Engineer: The target is the YqgF/RNase H-like domain-containing protein from Capsicum annuum.

Target sequence: MRFMKQSNLFHELLKSNTLASSRFLGLDVGDKYVGLAVSDTTNKVASPLAVLLRKRTNIDLMAKDLQSLVSELSLGGFVFGYPFDRQKPSRNALQIKVFIDDLCKTGELKGVNYTLMGEGFTSKNVESFLQDLKFHPTQSKTLLDKFAAVGILQLYLDYVNRKQAKKALISLVPNTNLQLI

Starting minibinder: GILDVFKQVKKRVIKEARGAPKDEYFFPEIQSAVKRVIKEESKRLGVSKKDTKELLAFANTMANILLHYLLQQ

Predicted starting complex, target first:
Amino acid sequence: MRFMKQSNLFHELLKSNTLASSRFLGLDVGDKYVGLAVSDTTNKVASPLAVLLRKRTNIDLMAKDLQSLVSELSLGGFVFGYPFDRQKPSRNALQIKVFIDDLCKTGELKGVNYTLMGEGFTSKNVESFLQDLKFHPTQSKTLLDKFAAVGILQLYLDYVNRKQAKKALISLVPNTNLQLI
Amino acid sequence: GILDVFKQVKKRVIKEARGAPKDEYFFPEIQSAVKRVIKEESKRLGVSKKDTKELLAFANTMANILLHYLLQQ
Repeated sequence: MRFMKQSNLFHELLKSNTLASSRFLGLDVGDKYVGLAVSDTTNKVASPLAVLLRKRTNIDLMAKDLQSLVSELSLGGFVFGYPFDRQKPSRNALQIKVFIDDLCKTGELKGVNYTLMGEGFTSKNVESFLQDLKFHPTQSKTLLDKFAAVGILQLYLDYVNRKQAKKALISLVPNTNLQLI
Repeated sequence: GILDVFKQVKKRVIKEARGAPKDEYFFPEIQSAVKRVIKEESKRLGVSKKDTKELLAFANTMANILLHYLLQQ
């Protein structure tokens, strides 16, 4: 897998005219589980997809499962949640980097591009929001991991679409308004 | 501050949605309602502009969670 900046991942698909046929996968990498979310066909809305079991011994199987999702869903890139820290990486940040490196070493995800997205309010805010809702007990254990991934991917989709909308608006503003005063 | 806004957004959106058929609540409508309620409750509760912006960045995730919750009811 190859790292790209957030806007570059989106822009490369737009520039190559493949964005309309491409979707994004959001990943919440936990110690035991990896939560997955996928964008809709318009790349506006994230939806919960699945939860993968993470073991020390199953990275090759996980990489193959992820490659199958790339093929089945026409994924144009991966968006990993990452707790950006200016001073030093947290233990959680380091384990995410190790997971990405382990996936890269498998060789199963060649040609896949990925980015990192700041989690913002994702982990704690999703947990707090879900705690106040009355879900059935059998649904509660997997919802946190899935909706953490939804939060990561939705934040990314909102970011890139806002930048694209701002870019389009700037191209429509006539320069003559700056000269009338 | 921020947790109080989450609680009020949840209460108000659920109350509005329970008064209407579930099939009338598409993601765009819930998304708009969540954003509106975030703005209103942040102003009422005296939440900073910075914290309001952070809450708005989470609005679509809240809308997805609320949609999923309402469809389970």

Analyst: All structures and binding outcomes here are computed predictions, not assay measurements.

Engineer: What does A17L/L56F do to the starting binder?

Analyst: It gives a far better predicted binder, which becomes the working design. Neither position, 17 in helix 1 or 56 in helix 3, holds a steady target contact before or after. Elsewhere, binder Phe6 gains target Ser128 and Phe129, and binder Val9 also reaches Phe129, while some contacts with target Phe121 and Asp132 disappear. The larger hydrophobic side chains may adjust the binder's own packing, but neither can be credited alone.

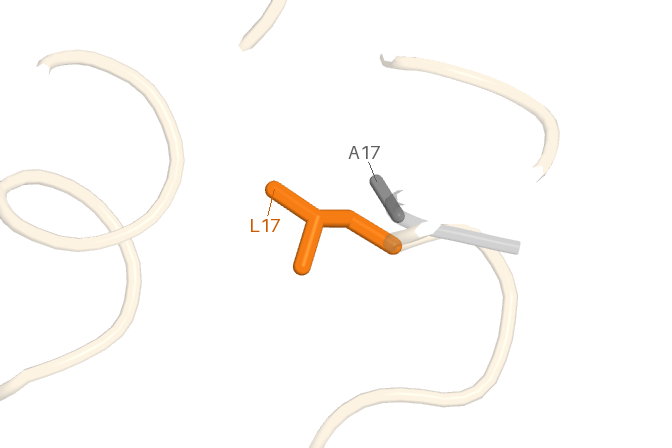
A17L, with no target residue near enough to draw; close-ups show old side chains in gray, new ones in orange and target residues in blue. Here and below, any dashes link polar atoms that lie close in one sampled model; the discussion ignores those that don't recur across predictions.

Engineer: What about F6Q, in helix 1?

Analyst: Predicted binding is about the same, so the working design keeps Phe6. Its ring rests against target Asn125, Ser128 and Phe129. Glutamine loses Ser128 but retains Phe129 and hydrogen-bonds to Asn125, which may offset the missing ring.

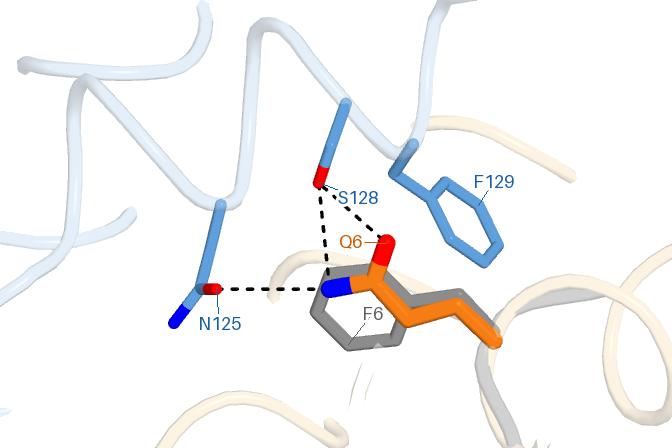
F6Q beside target Asn125, Ser128 and Phe129.

Engineer: And K10M, one turn along that helix?

Analyst: The predicted effect is strongly negative, and Lys10 stays. Lysine lies against target Phe129 and Leu133 and hydrogen-bonds to the backbone of Phe129 and Gln131. Methionine has no amino group to donate those bonds, a plausible cause, but the mutant cannot be placed reliably on the target, so its contacts are unknown.

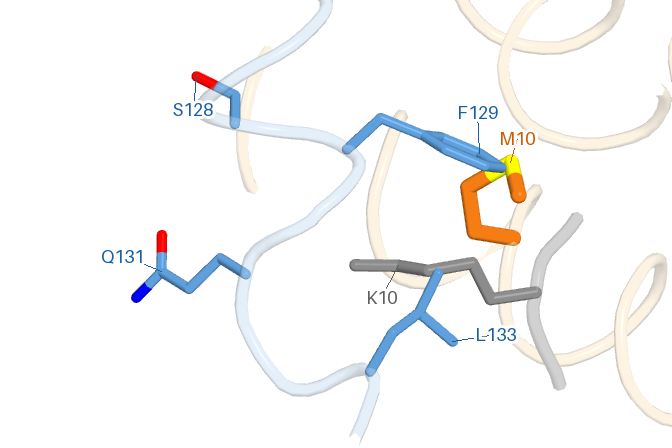
K10M laid onto the earlier design's pose, with target Ser128, Phe129, Gln131 and Leu133.

Engineer: How does F27Q/F58L fare?

Analyst: It comes out roughly level in the prediction and is not adopted. In binder helix 2, Gln27 gives up the ring's contact with target Val45. In helix 3, Leu58 keeps target Asn125 but loses Val126. Nearby, the hydrogen bond to the target's Ala46 backbone passes from binder Asn64 to Asn60. Either these rings contribute little or such rearrangements compensate.

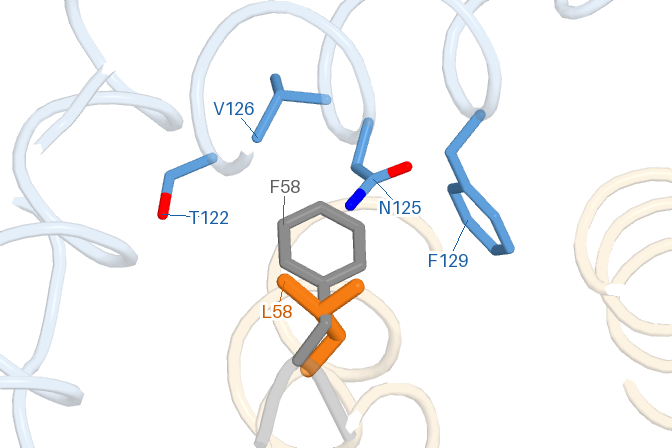
F58L with target Thr122, Asn125, Val126 and Phe129.

Engineer: What happens with M62T, in helix 3?

Analyst: The predicted effect is neutral, and Met62 remains. Both side chains touch target Phe129, suggesting that this contact does not need methionine's length.

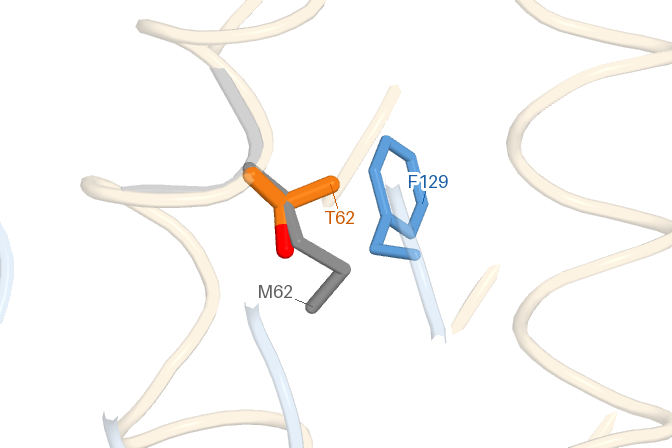
M62T next to target Phe129.

Engineer: What is the outcome for F27M/I65W?

Analyst: This mutant is a much poorer predicted binder and is dropped. Binder Met27 preserves the contact with target Val45. In helix 3, Ile65 sits among target Phe129, Leu130 and Phe147; tryptophan keeps these, adding Val126 and a hydrogen bond to the Phe147 backbone. However, binder Lys10 loses its bond to target Gln131, and binder Phe6 leaves target Ser128. The bulky indole may displace helix 1, though the mutations are not separated.

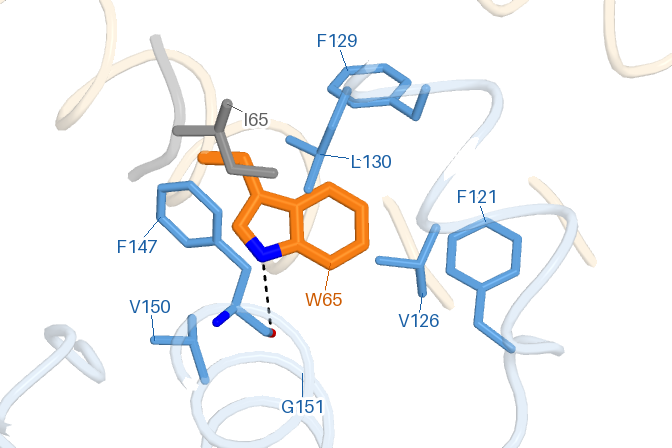
I65W among target Val126, Phe129, Leu130 and Phe147.

Engineer: How about F6A/K10E, both in helix 1?

Analyst: The pair is predicted to impair binding greatly, so neither is kept. Binder Ala6 only grazes target Phe129, losing most of the ring's packing. Glu10 still lies against target Phe129 and Leu133, but cannot donate lysine's hydrogen bonds and puts a negative charge near target Asp132. Repulsion, lost bonds and reduced packing could all contribute.

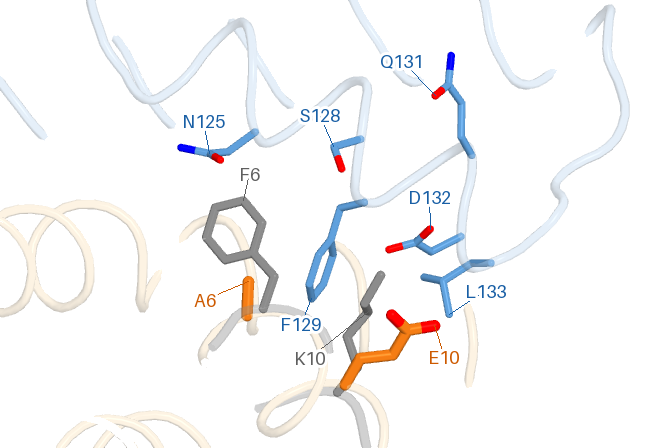
F6A/K10E with target Asn125, Ser128, Phe129, Gln131, Asp132 and Leu133.

Engineer: Where does K10Y/Q72W land?

Analyst: Far behind in the prediction, leaving the working design unchanged. Binder Tyr10 retains only target Leu133, without the backbone bonds. At the end of helix 3, Gln72 touches target Phe135 and hydrogen-bonds to the backbone of Lys134 and His136, whereas tryptophan finds no lasting contact. Both sites lose polar anchors, and either loss could matter.

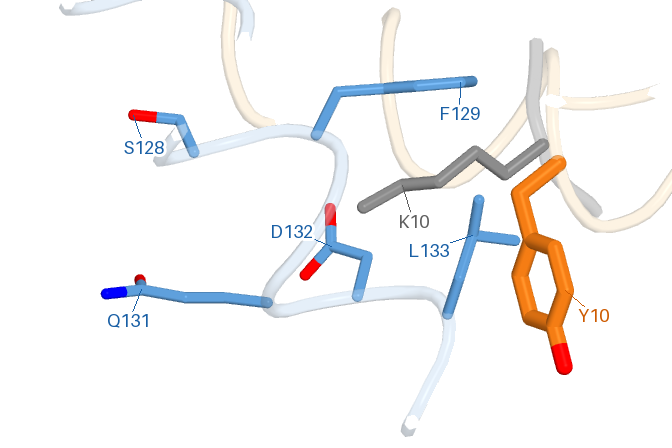
K10Y near target Phe129, Gln131, Asp132 and Leu133.

Engineer: What does K10H/A57Y do?

Analyst: Its predicted effect is strongly negative, and it is set aside. Binder His10 touches target Phe129, Asp132 and Leu133 but makes no backbone bonds, perhaps for lack of reach. In helix 3, Ala57 just brushes target Leu155 and Asp158, while tyrosine contacts and hydrogen-bonds to target Arg162. Binder Gln72 also loses its bonds to the target's loop at Lys134 and His136. Losing lysine fits the earlier results, but Tyr57 may share the blame.

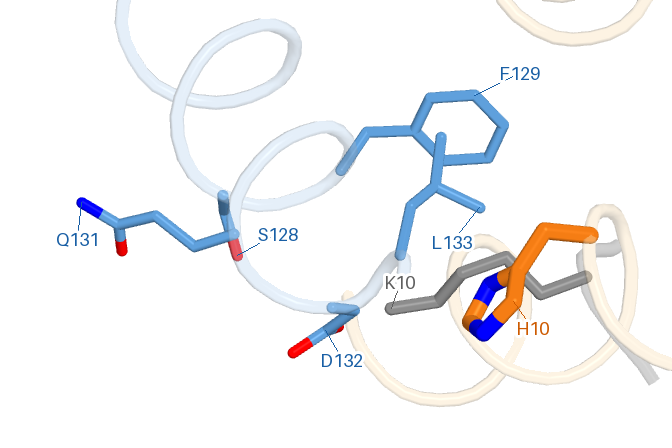
K10H beside target Phe129, Gln131, Asp132 and Leu133.

Engineer: And F6N?

Analyst: Predicted binding hardly changes, and Phe6 stays. Asparagine keeps target Phe129 while letting go of Asn125 and Ser128. Together with F6Q, this suggests that the position needs no aromatic ring, even without a replacement hydrogen bond.

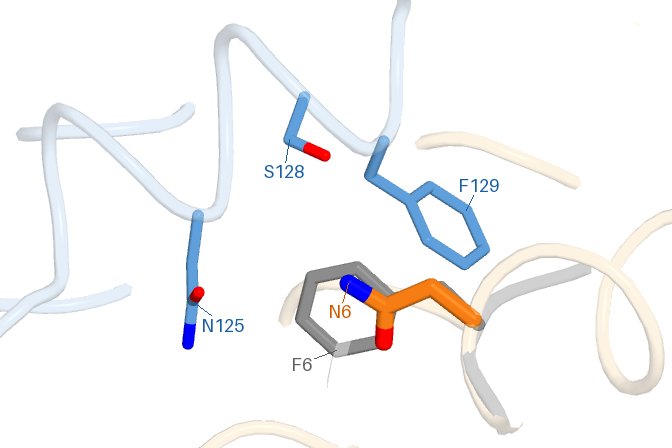
F6N with target Asn125, Ser128 and Phe129.

Engineer: What about N64Q, in helix 3?

Analyst: It is predicted to improve binding and joins the working design. Binder Asn64 hydrogen-bonds to the target's Ala46 backbone and touches Val150. Glutamine preserves both and also reaches target Ser47, Pro48 and Phe147. Nearby, binder Asn60 gains a hydrogen bond to target Gln154, and binder Thr61 meets target Val150. The extra methylene seems to fill space without sacrificing the amide's bond.

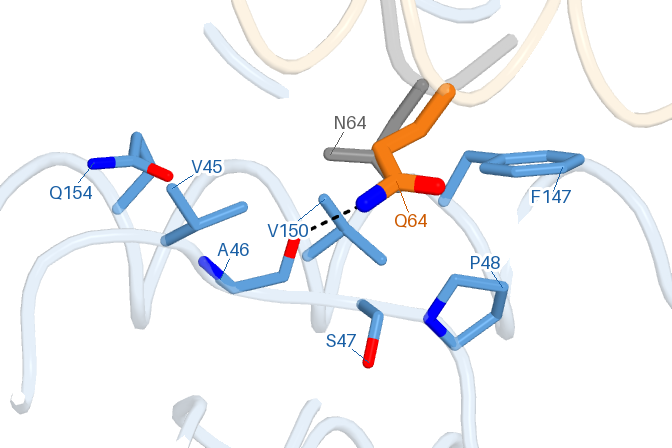
N64Q among target Ala46, Ser47, Pro48, Phe147 and Val150.

Engineer: How does Q31R, in helix 2, compare?

Analyst: It is about level in the prediction and is not carried forward. Glutamine and arginine both merely skim target Val45, so the added charge appears to find no partner.

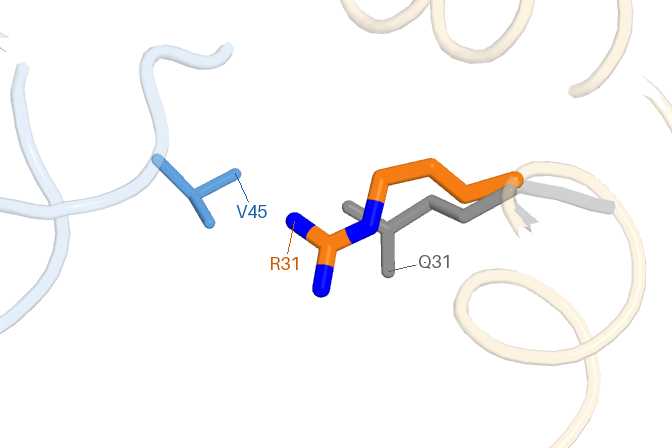
Q31R near target Val45.

Engineer: What comes of A20K?

Analyst: The predicted effect is neutral, so Ala20 stays. This binder loop position has no persistent target contact with either side chain, which probably explains its tolerance.

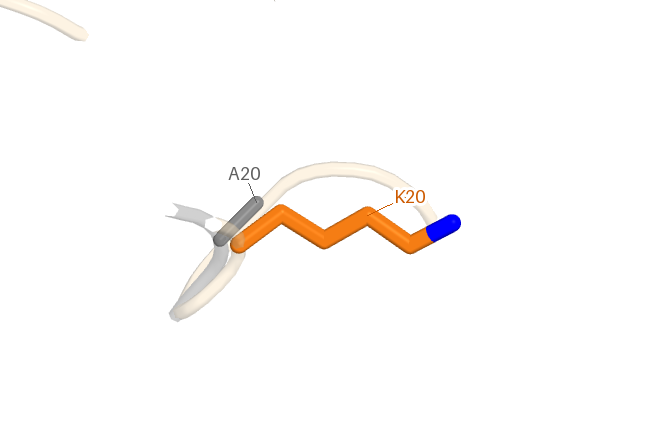
A20K, with no target residue close enough to show.

Engineer: And E54W/T61F, both in helix 3?

Analyst: The mutant is a far poorer predicted binder and is discarded. Binder Glu54 touches target Phe121 and hydrogen-bonds to Asn125; tryptophan only leans on Asn125. Binder Thr61 fits against target Val150 and Gly151, and phenylalanine adds Val126 and Phe147. Meanwhile, binder Phe58 shifts from target Asn125, Val126 and Phe129 to Phe121. The ring at 61 may crowd its neighbor out, although the change at 54 could also be responsible.

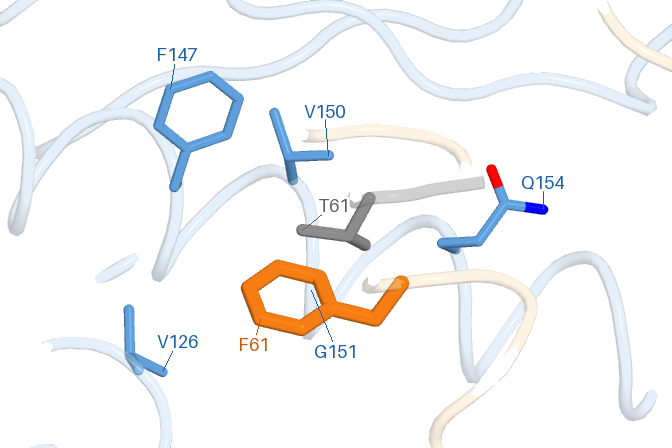
T61F with target Val126, Phe147, Val150, Gly151 and Gln154.

Engineer: What does H68L do, further along that helix?

Analyst: Predicted binding is essentially unchanged, and His68 is retained. Both residues nestle against target Phe135 and Phe147, so packing seems to matter more here than the imidazole's polarity.

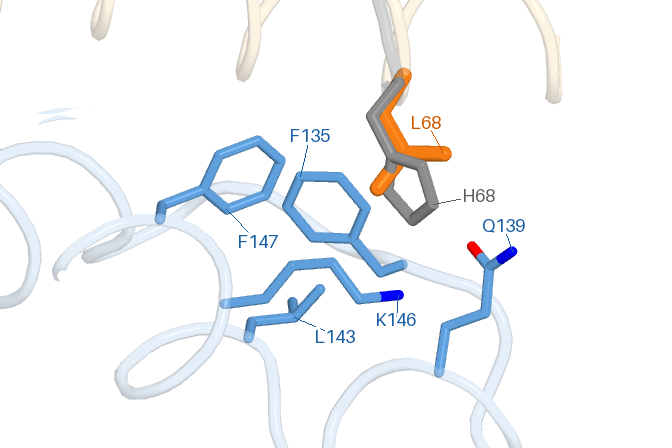
H68L beside target Phe135, Gln139, Leu143 and Phe147.

Engineer: Which design is best overall?

Analyst: The one carrying A17L/L56F/N64Q. It is a far better predicted binder than the starting design, and its interface is modelled with confidence.

Final sequence: GILDVFKQVKKRVIKELRGAPKDEYFFPEIQSAVKRVIKEESKRLGVSKKDTKELFAFANTMAQILLHYLLQQ

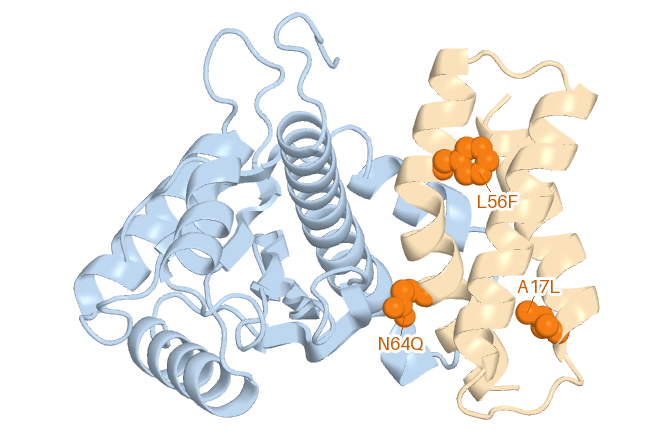
The final complex, with the target in pale blue, the binder in pale orange and the A17L/L56F/N64Q side chains as orange spheres.

Engineer: What does this target want from a binder?

Analyst: The predictions favor a hydrophobic center bordered by hydrogen bonds to the target's backbone. Binder Phe58, Met62, Ile65 and Leu66 in helix 3, with Phe6 and Val9 in helix 1, gather around target Phe129. Binder Ile65 and His68 cover target Phe147, and binder Tyr69 lies along the target's loop at Phe135.

At the edges, they favor long hydrogen-bond donors: lysine at 10, reaching the backbone of target Phe129 and Gln131, and glutamine at 64, reaching that of target Ala46. Binder Gln72 may serve similarly, though it is never changed alone. Away from the interface, Leu17 and Phe56 are favored as a pair. Binder positions 6 and 62 accept smaller polar residues, 68 accepts leucine, and 20 and 31 tolerate a positive charge.

The predictions argue against replacing Lys10, and suggest caution with an acidic residue near target Asp132 or large aromatics at binder positions 61 and 65, though those cautions rest on paired mutations. A bigger side chain can gain contacts of its own while its neighbors lose theirs, so the favored fit is one that leaves the surrounding interface intact.